Side-chain replacements in a nanobody directed at a Roadblock/LC7 domain protein

The target was a Roadblock/LC7 domain protein from Roseobacteraceae, possibly one domain of a longer chain. The site comprised largely nonpolar strand and helix surfaces bordered by charged residues.

Target sequence: MIHSERLDAMRADIAGCSLVSFGDLQTALALRTSSAAPCPREKLDEIFAQAVASFAAADKLAQDMAQGGEPAEDTLVMTPRDLRVFVRSQSNGADVVCAVGDSHEAVPAMIASARELLRVAARGG

Starting nanobody sequence: QVQLVESGGGLVQAGGSLRLSCAASGRYFSDLTMGWFRQAPGKEREIVGAINSSGDRTYYADSVRGRVTISRDYAQNTVYLQMNSLKPEDTAVYYCAATFLSSAYALLQEALAFYWGQGTQVTVSS

Here is the predicted structure of the unmutated complex.
Amino acid sequence: MIHSERLDAMRADIAGCSLVSFGDLQTALALRTSSAAPCPREKLDEIFAQAVASFAAADKLAQDMAQGGEPAEDTLVMTPRDLRVFVRSQSNGADVVCAVGDSHEAVPAMIASARELLRVAARGG
Amino acid sequence: QVQLVESGGGLVQAGGSLRLSCAASGRYFSDLTMGWFRQAPGKEREIVGAINSSGDRTYYADSVRGRVTISRDYAQNTVYLQMNSLKPEDTAVYYCAATFLSSAYALLQEALAFYWGQGTQVTVSS
């Protein structure tokens, strides 16, 4: 289980990061969210639907175009206003962290911190 | 910040070989998935191939498969593109690119390449 304080810390520590959410790819549901501004449930549902679709597209591309075809560990969606980074658990393939930032410069930190959150979740918190 | 500098381009006869280098500056080299793109005159830029951050997975475009090899040297923070059996249609500007996404296949989506070099010209004479 991921406590809200860990999500708050990740979002606060990364310049330009406005949202960090932990959830489940199989259900497409957010379980815990840290947001700089109020985030409607509809927006969270959209973000997690994007995570599901983005991983499906990346995995299909790897299968169709490349040797090996290993599932993608992370992916990204660019919108006109933000970057949305998705990192999934390597241990179960269902736990996911979604992070929203405002520039390319935040992406390395968002990926690294998301991986750490997923490691903590995999160990039982 | 990551800066990428390509080198090794030049003029080579058809059938020849050339090795391009991409030196990365900054402290994140071992976290980068890196690849090579090329753009021939009047054509869209296309991926040539990529190597993941750990170096154990590579991807090569069909147009170059069997003629190129990508490798990386963590001590020198450098990725190499070895090109053999060069053809006139390989004439292009070659760009090094990098992303923090983990899969060698991430660079199949050019928009996911966050860092680009300035390019190095390769010209293959007939």

All structures and changes in binding were computational predictions, and none was verified experimentally. Numbering is sequential along each chain and follows no antibody scheme. Residues belong to the binder unless assigned to the target.

The 126-residue nanobody initially made most of its contacts through its third complementarity-determining region (CDR3), with Arg57 and Tyr59 of CDR2 reaching target Glu70 and Met65, respectively. Each variant was compared with the baseline, the best design at that point, and was discarded unless stated otherwise.

Relative to the baseline, Leu101Pro/Leu112Asp greatly weakened the predicted association with the target. Both leucines had rested on target Leu76, and Leu101 also lay along target Asp74 and Thr75. The variant could not be placed reliably. Proline may have distorted CDR3, while aspartate would have brought charge beside a nonpolar strand residue.

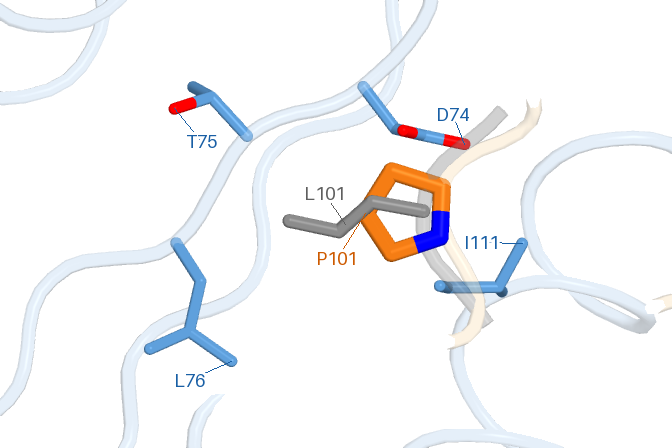
Leu101Pro is overlaid on the baseline pose, with the old side chain gray, the new one orange, and target Asp74, Thr75, Leu76 and Ile111 blue. Throughout, dashed lines are the polar contacts of just the one model drawn; only those that persist from model to model count as bonds in the text.

Carrying Leu108Arg/Tyr115Trp, the nanobody was predicted to be a much weaker binder than the baseline. Leu108 had covered target Leu61 and Met65, whereas Tyr115 had no consistent partner. No dependable binding mode emerged. Arginine plausibly suited that hydrophobic patch poorly, although the bulkier tryptophan could also have contributed.

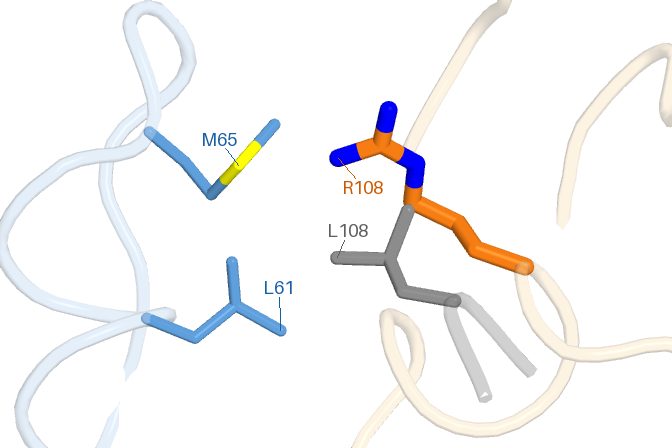
Leu108Arg is shown with target Leu61 and Met65.

The expected effect of Arg57Gly/Phe100Glu on affinity was strongly detrimental. Arg57 had formed a salt bridge with target Glu70, and Phe100 had lain against target Pro108. The new complex was poorly defined, but glycine cannot form that bridge, and glutamate is costly to bury against a proline ring.

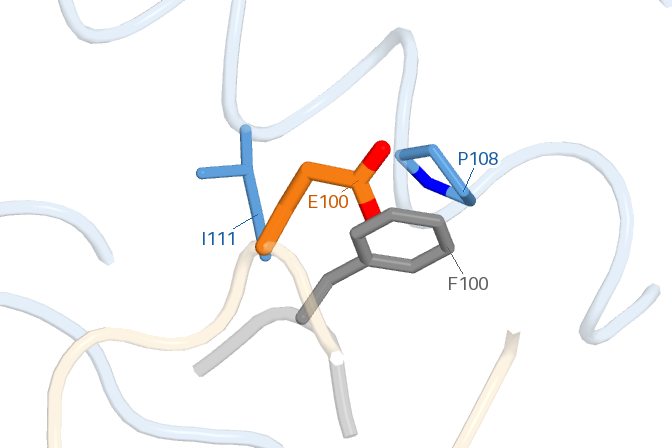
Phe100Glu is shown with target Pro108 and Ile111.

According to the model, Ser102Tyr/Phe114Glu probably impaired recognition severely. Ser102 had hydrogen-bonded to target Asp74 and Arg115, and Phe114 had nestled among target Leu76, His104 and Val107. With no trustworthy structure, crowding at the polar site and charge at the nonpolar one both remained possible causes.

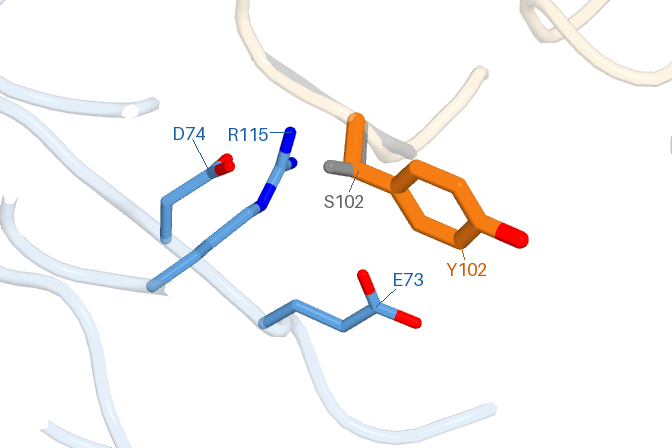
Ser102Tyr is overlaid on the baseline pose near target Glu73, Asp74 and Arg115.

As a result of Phe100Met/Leu101Met/Ser102Glu, computed affinity fell sharply. The original segment had linked the target strand at Asp74 to Leu76 with the helix bearing Pro108 and Arg115, and the variant's placement was uncertain. Glutamate may have been repelled by target Asp74, and the flexible methionines may have fitted less snugly despite being hydrophobic.

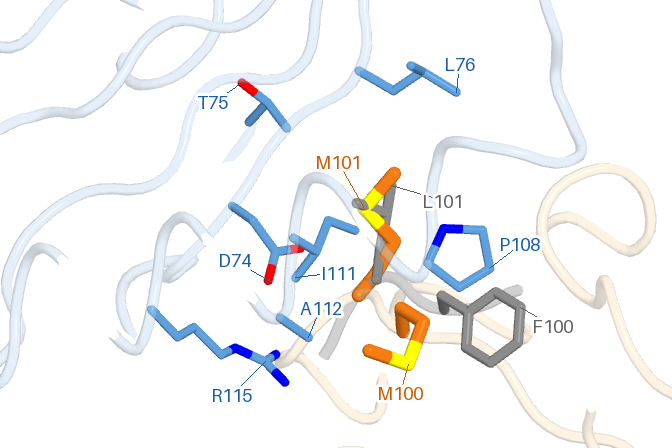
Phe100Met/Leu101Met is shown with target residues including Asp74, Leu76, Pro108 and Ile111.

For the Arg57Tyr/Phe114Tyr variant, binding was expected to be far weaker than the baseline's. No convincing pose was found. Tyrosine at 57 could not preserve the charge pairing with target Glu70, and a hydroxyl at 114 may have been hard to accommodate near target Leu76 and Val107.

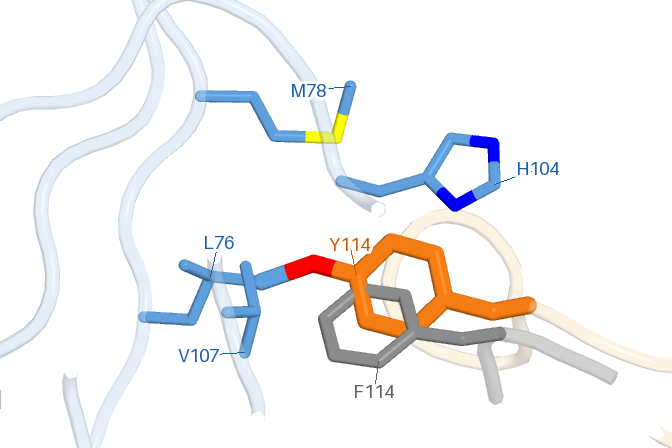
Phe114Tyr is shown with target Leu76, Met78, His104 and Val107.

Compared with the baseline, Leu101Glu/Phe114His greatly weakened the modelled association. Both original side chains had touched target Leu76, and the new contacts could not be assigned. More polar replacements probably gave poorer hydrophobic cover to this strand.

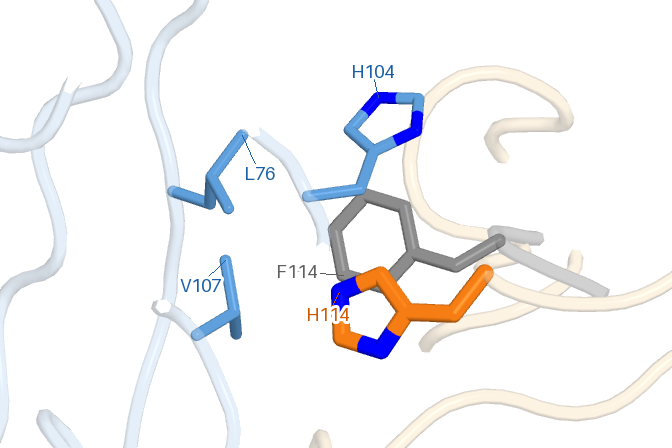
Phe114His is overlaid on the baseline pose near target Leu76, His104 and Val107.

With Ser102Thr/Tyr105Leu, the nanobody was predicted to be a stronger binder, and it became the baseline. Thr102 kept the hydrogen bonds to target Asp74 and Arg115 and added packing against Asp74 and Ile111 of the target. Where Tyr105 had met target Ala62 and Ala66, Leu105 met target Ala62, Met65 and Gly69. Elsewhere, Tyr28 reached target Glu105 and Phe100 reached target His104, while Phe114 lost target Val107. Threonine's extra methyl group or leucine's fit where the helix gives way to a loop could explain the gain.

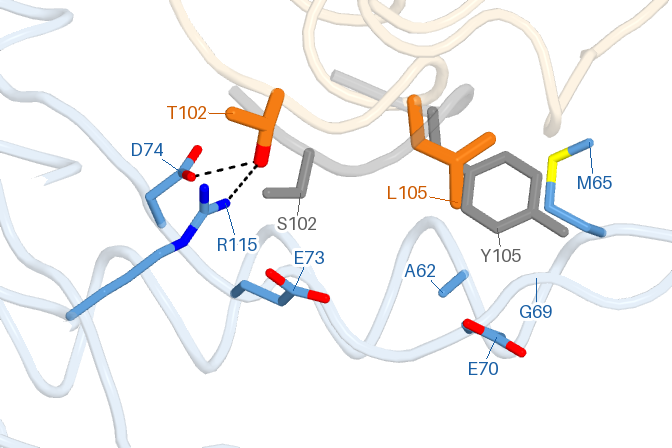
Ser102Thr/Tyr105Leu is shown with target residues including Ala62, Met65, Gly69, Asp74 and Arg115.

The predicted effect of Phe100Tyr/Thr102Ser/Gln109Leu on affinity was detrimental. Phe100 had touched target His104, Val107 and Pro108, but tyrosine retained only the proline. Ser102 kept only the hydrogen bonds to target Asp74, and Leu109 lacked glutamine's contact with target Leu61. Tyr28 and Asp31 also parted from target Glu105 and Pro108, respectively, suggesting a generally looser interface.

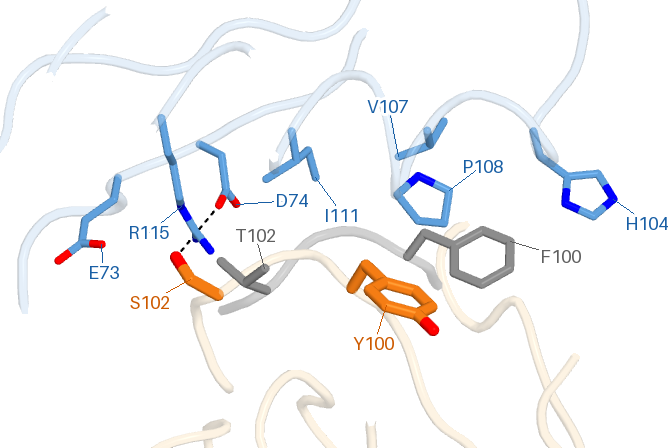
Phe100Tyr/Thr102Ser is shown with target residues including Asp74, His104, Pro108 and Arg115.

In the model, Phe100Tyr/Thr102Ser probably impaired recognition, even with Gln109 retained. Here Tyr100 preserved the ring's contacts with target His104, Val107 and Pro108. Serine again lost threonine's packing and its hydrogen bond to target Arg115. The contacts thus pointed toward position 102, although neither replacement was tested alone.

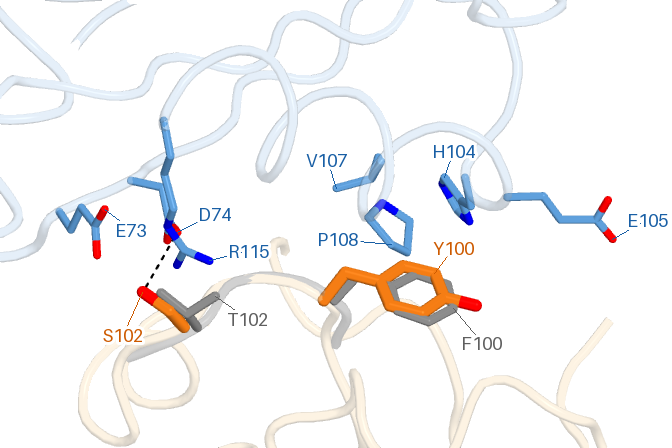
Phe100Tyr/Thr102Ser is shown with target residues including Asp74, Val107, Pro108 and Arg115.

Following Phe100Asp/Leu108Ile, predicted affinity decreased steeply. Phe100 had covered the target helix around Pro108, and Leu108 had touched target Leu61. The variant adopted no reliable orientation. As with glutamate earlier, an acid probably substituted poorly for the ring, though isoleucine's different branching may also have mattered.

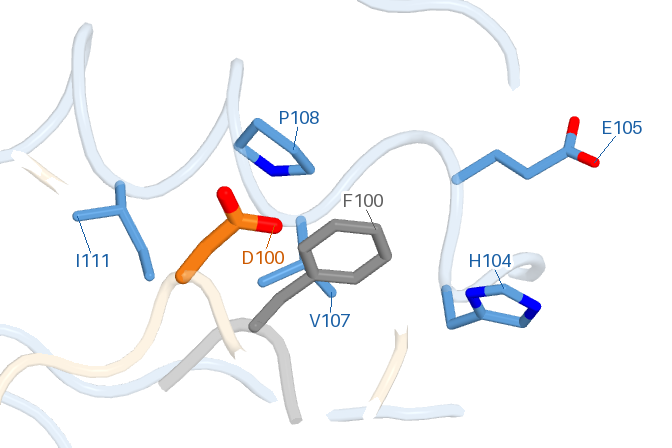
Phe100Asp is shown with target His104, Glu105, Val107, Pro108 and Ile111.

For Phe100Tyr/Ala111Gly/Phe114Leu, binding was expected to be stronger than the baseline's, and all three replacements were carried forward. Tyr100 kept the same partners as phenylalanine, and Gly111, like alanine, only grazed target Met78. Leu114 retained target Leu76 and His104 and added target Met78. Tyr115 gained contact with target His104, while Thr102 lost its packing against target Asp74. Leucine may have fitted the strand surface better than a flat ring, but its contribution was not isolated.

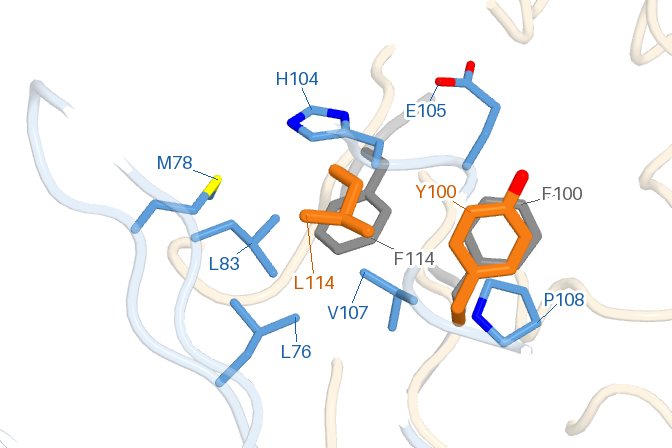
Phe100Tyr/Phe114Leu is shown with target residues including Leu76, Met78, His104, Val107 and Pro108.

Relative to this baseline, Tyr28Lys/Ser103Leu greatly weakened the predicted association. Tyr28, in CDR1, had leaned on target Glu105, whereas Ser103 had no stable target contact. The complex became ill-defined, even though lysine might have paired with that glutamate. Loss of the ring or an altered CDR3 shape was possible, but the contacts did not explain so large a decline.

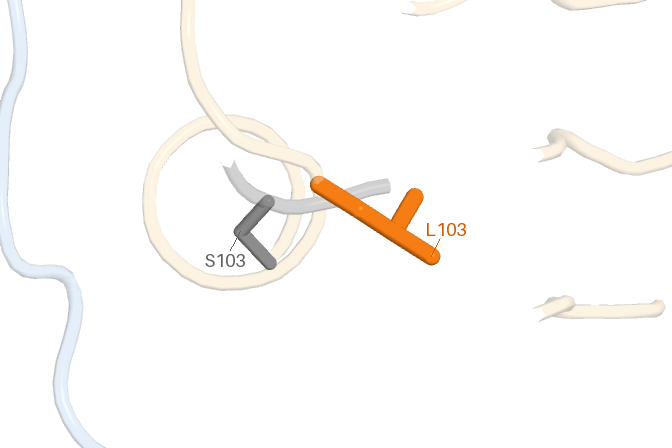
Ser103Leu is overlaid on the baseline pose, with no target residue near enough to be drawn.

Carrying Thr102Ser/Leu112Asn, the nanobody was predicted to bind more strongly and replaced the baseline. Ser102 kept the hydrogen bonds to target Asp74 but lost that to target Arg115, and Asn112 only brushed target Leu76, against which leucine had packed. These losses did not account for the improvement. Since Thr102Ser had also appeared in unfavorable variants, its effect may have depended on its neighbors or been outweighed by Leu112Asn.

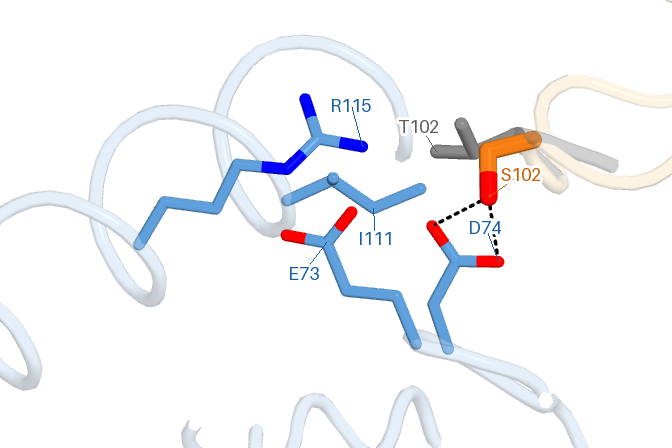
Thr102Ser is shown with target Glu73, Asp74, Ile111 and Arg115.

The computed effect of Tyr28Arg/Leu105Asp/Tyr115Asn on affinity was strongly detrimental. Arg28 exchanged tyrosine's packing, by then against target Pro108, for a hydrogen bond to the backbone of target Glu105. Asp105 kept target Met65 but lost target Ala62, and Asn115 lost both the packing against target His104 and a hydrogen bond to target Glu105. Leu114 also lost target Leu76 and Met78 and its backbone hydrogen bond to target His104. Reduced nonpolar burial probably outweighed new contacts made by Asp31, Tyr100 and Ser102.

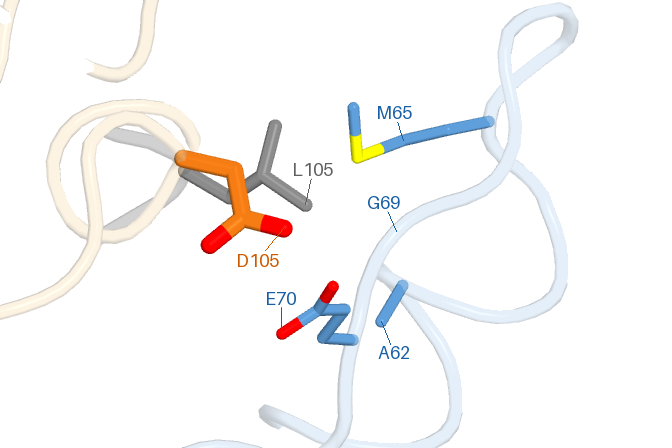
Leu105Asp is shown with target Ala62, Met65, Gly69 and Glu70.

The best design overall carried Phe100Tyr/Tyr105Leu/Ala111Gly/Leu112Asn/Phe114Leu, with position 102 restored to serine. Its interface was modelled with confidence, and its predicted binding was far better than that of the starting nanobody.

Final sequence: QVQLVESGGGLVQAGGSLRLSCAASGRYFSDLTMGWFRQAPGKEREIVGAINSSGDRTYYADSVRGRVTISRDYAQNTVYLQMNSLKPEDTAVYYCAATYLSSALALLQEGNALYWGQGTQVTVSS

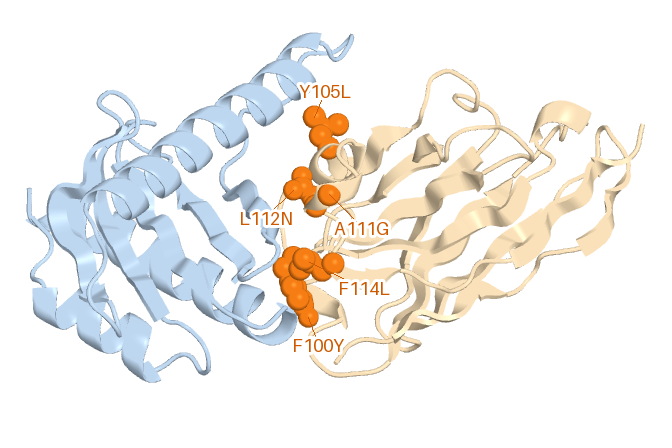
The final complex is shown with the target pale blue, the binder pale orange, and side chains that differ from the start as orange spheres.

Overall, the predictions favored a largely hydrophobic CDR3, although replacements were always assessed in combination. The preferred design placed Leu101 and Leu114 on the target strand around Leu76, Leu105 and Leu108 on the target patch of Leu61, Ala62 and Met65, and an aromatic ring at 100 against target Val107 and Pro108. Polar anchoring came from serine or threonine at 102 facing target Asp74, Arg57 facing target Glu70, and Tyr115 beside target His104 and Glu105. The predictions disfavored combinations that put acids at 100, 101, 102, 105, 112 or 114, proline at 101, tyrosine at 102, arginine at 108 or polar rings at 114, as well as those that removed Arg57 or Tyr28.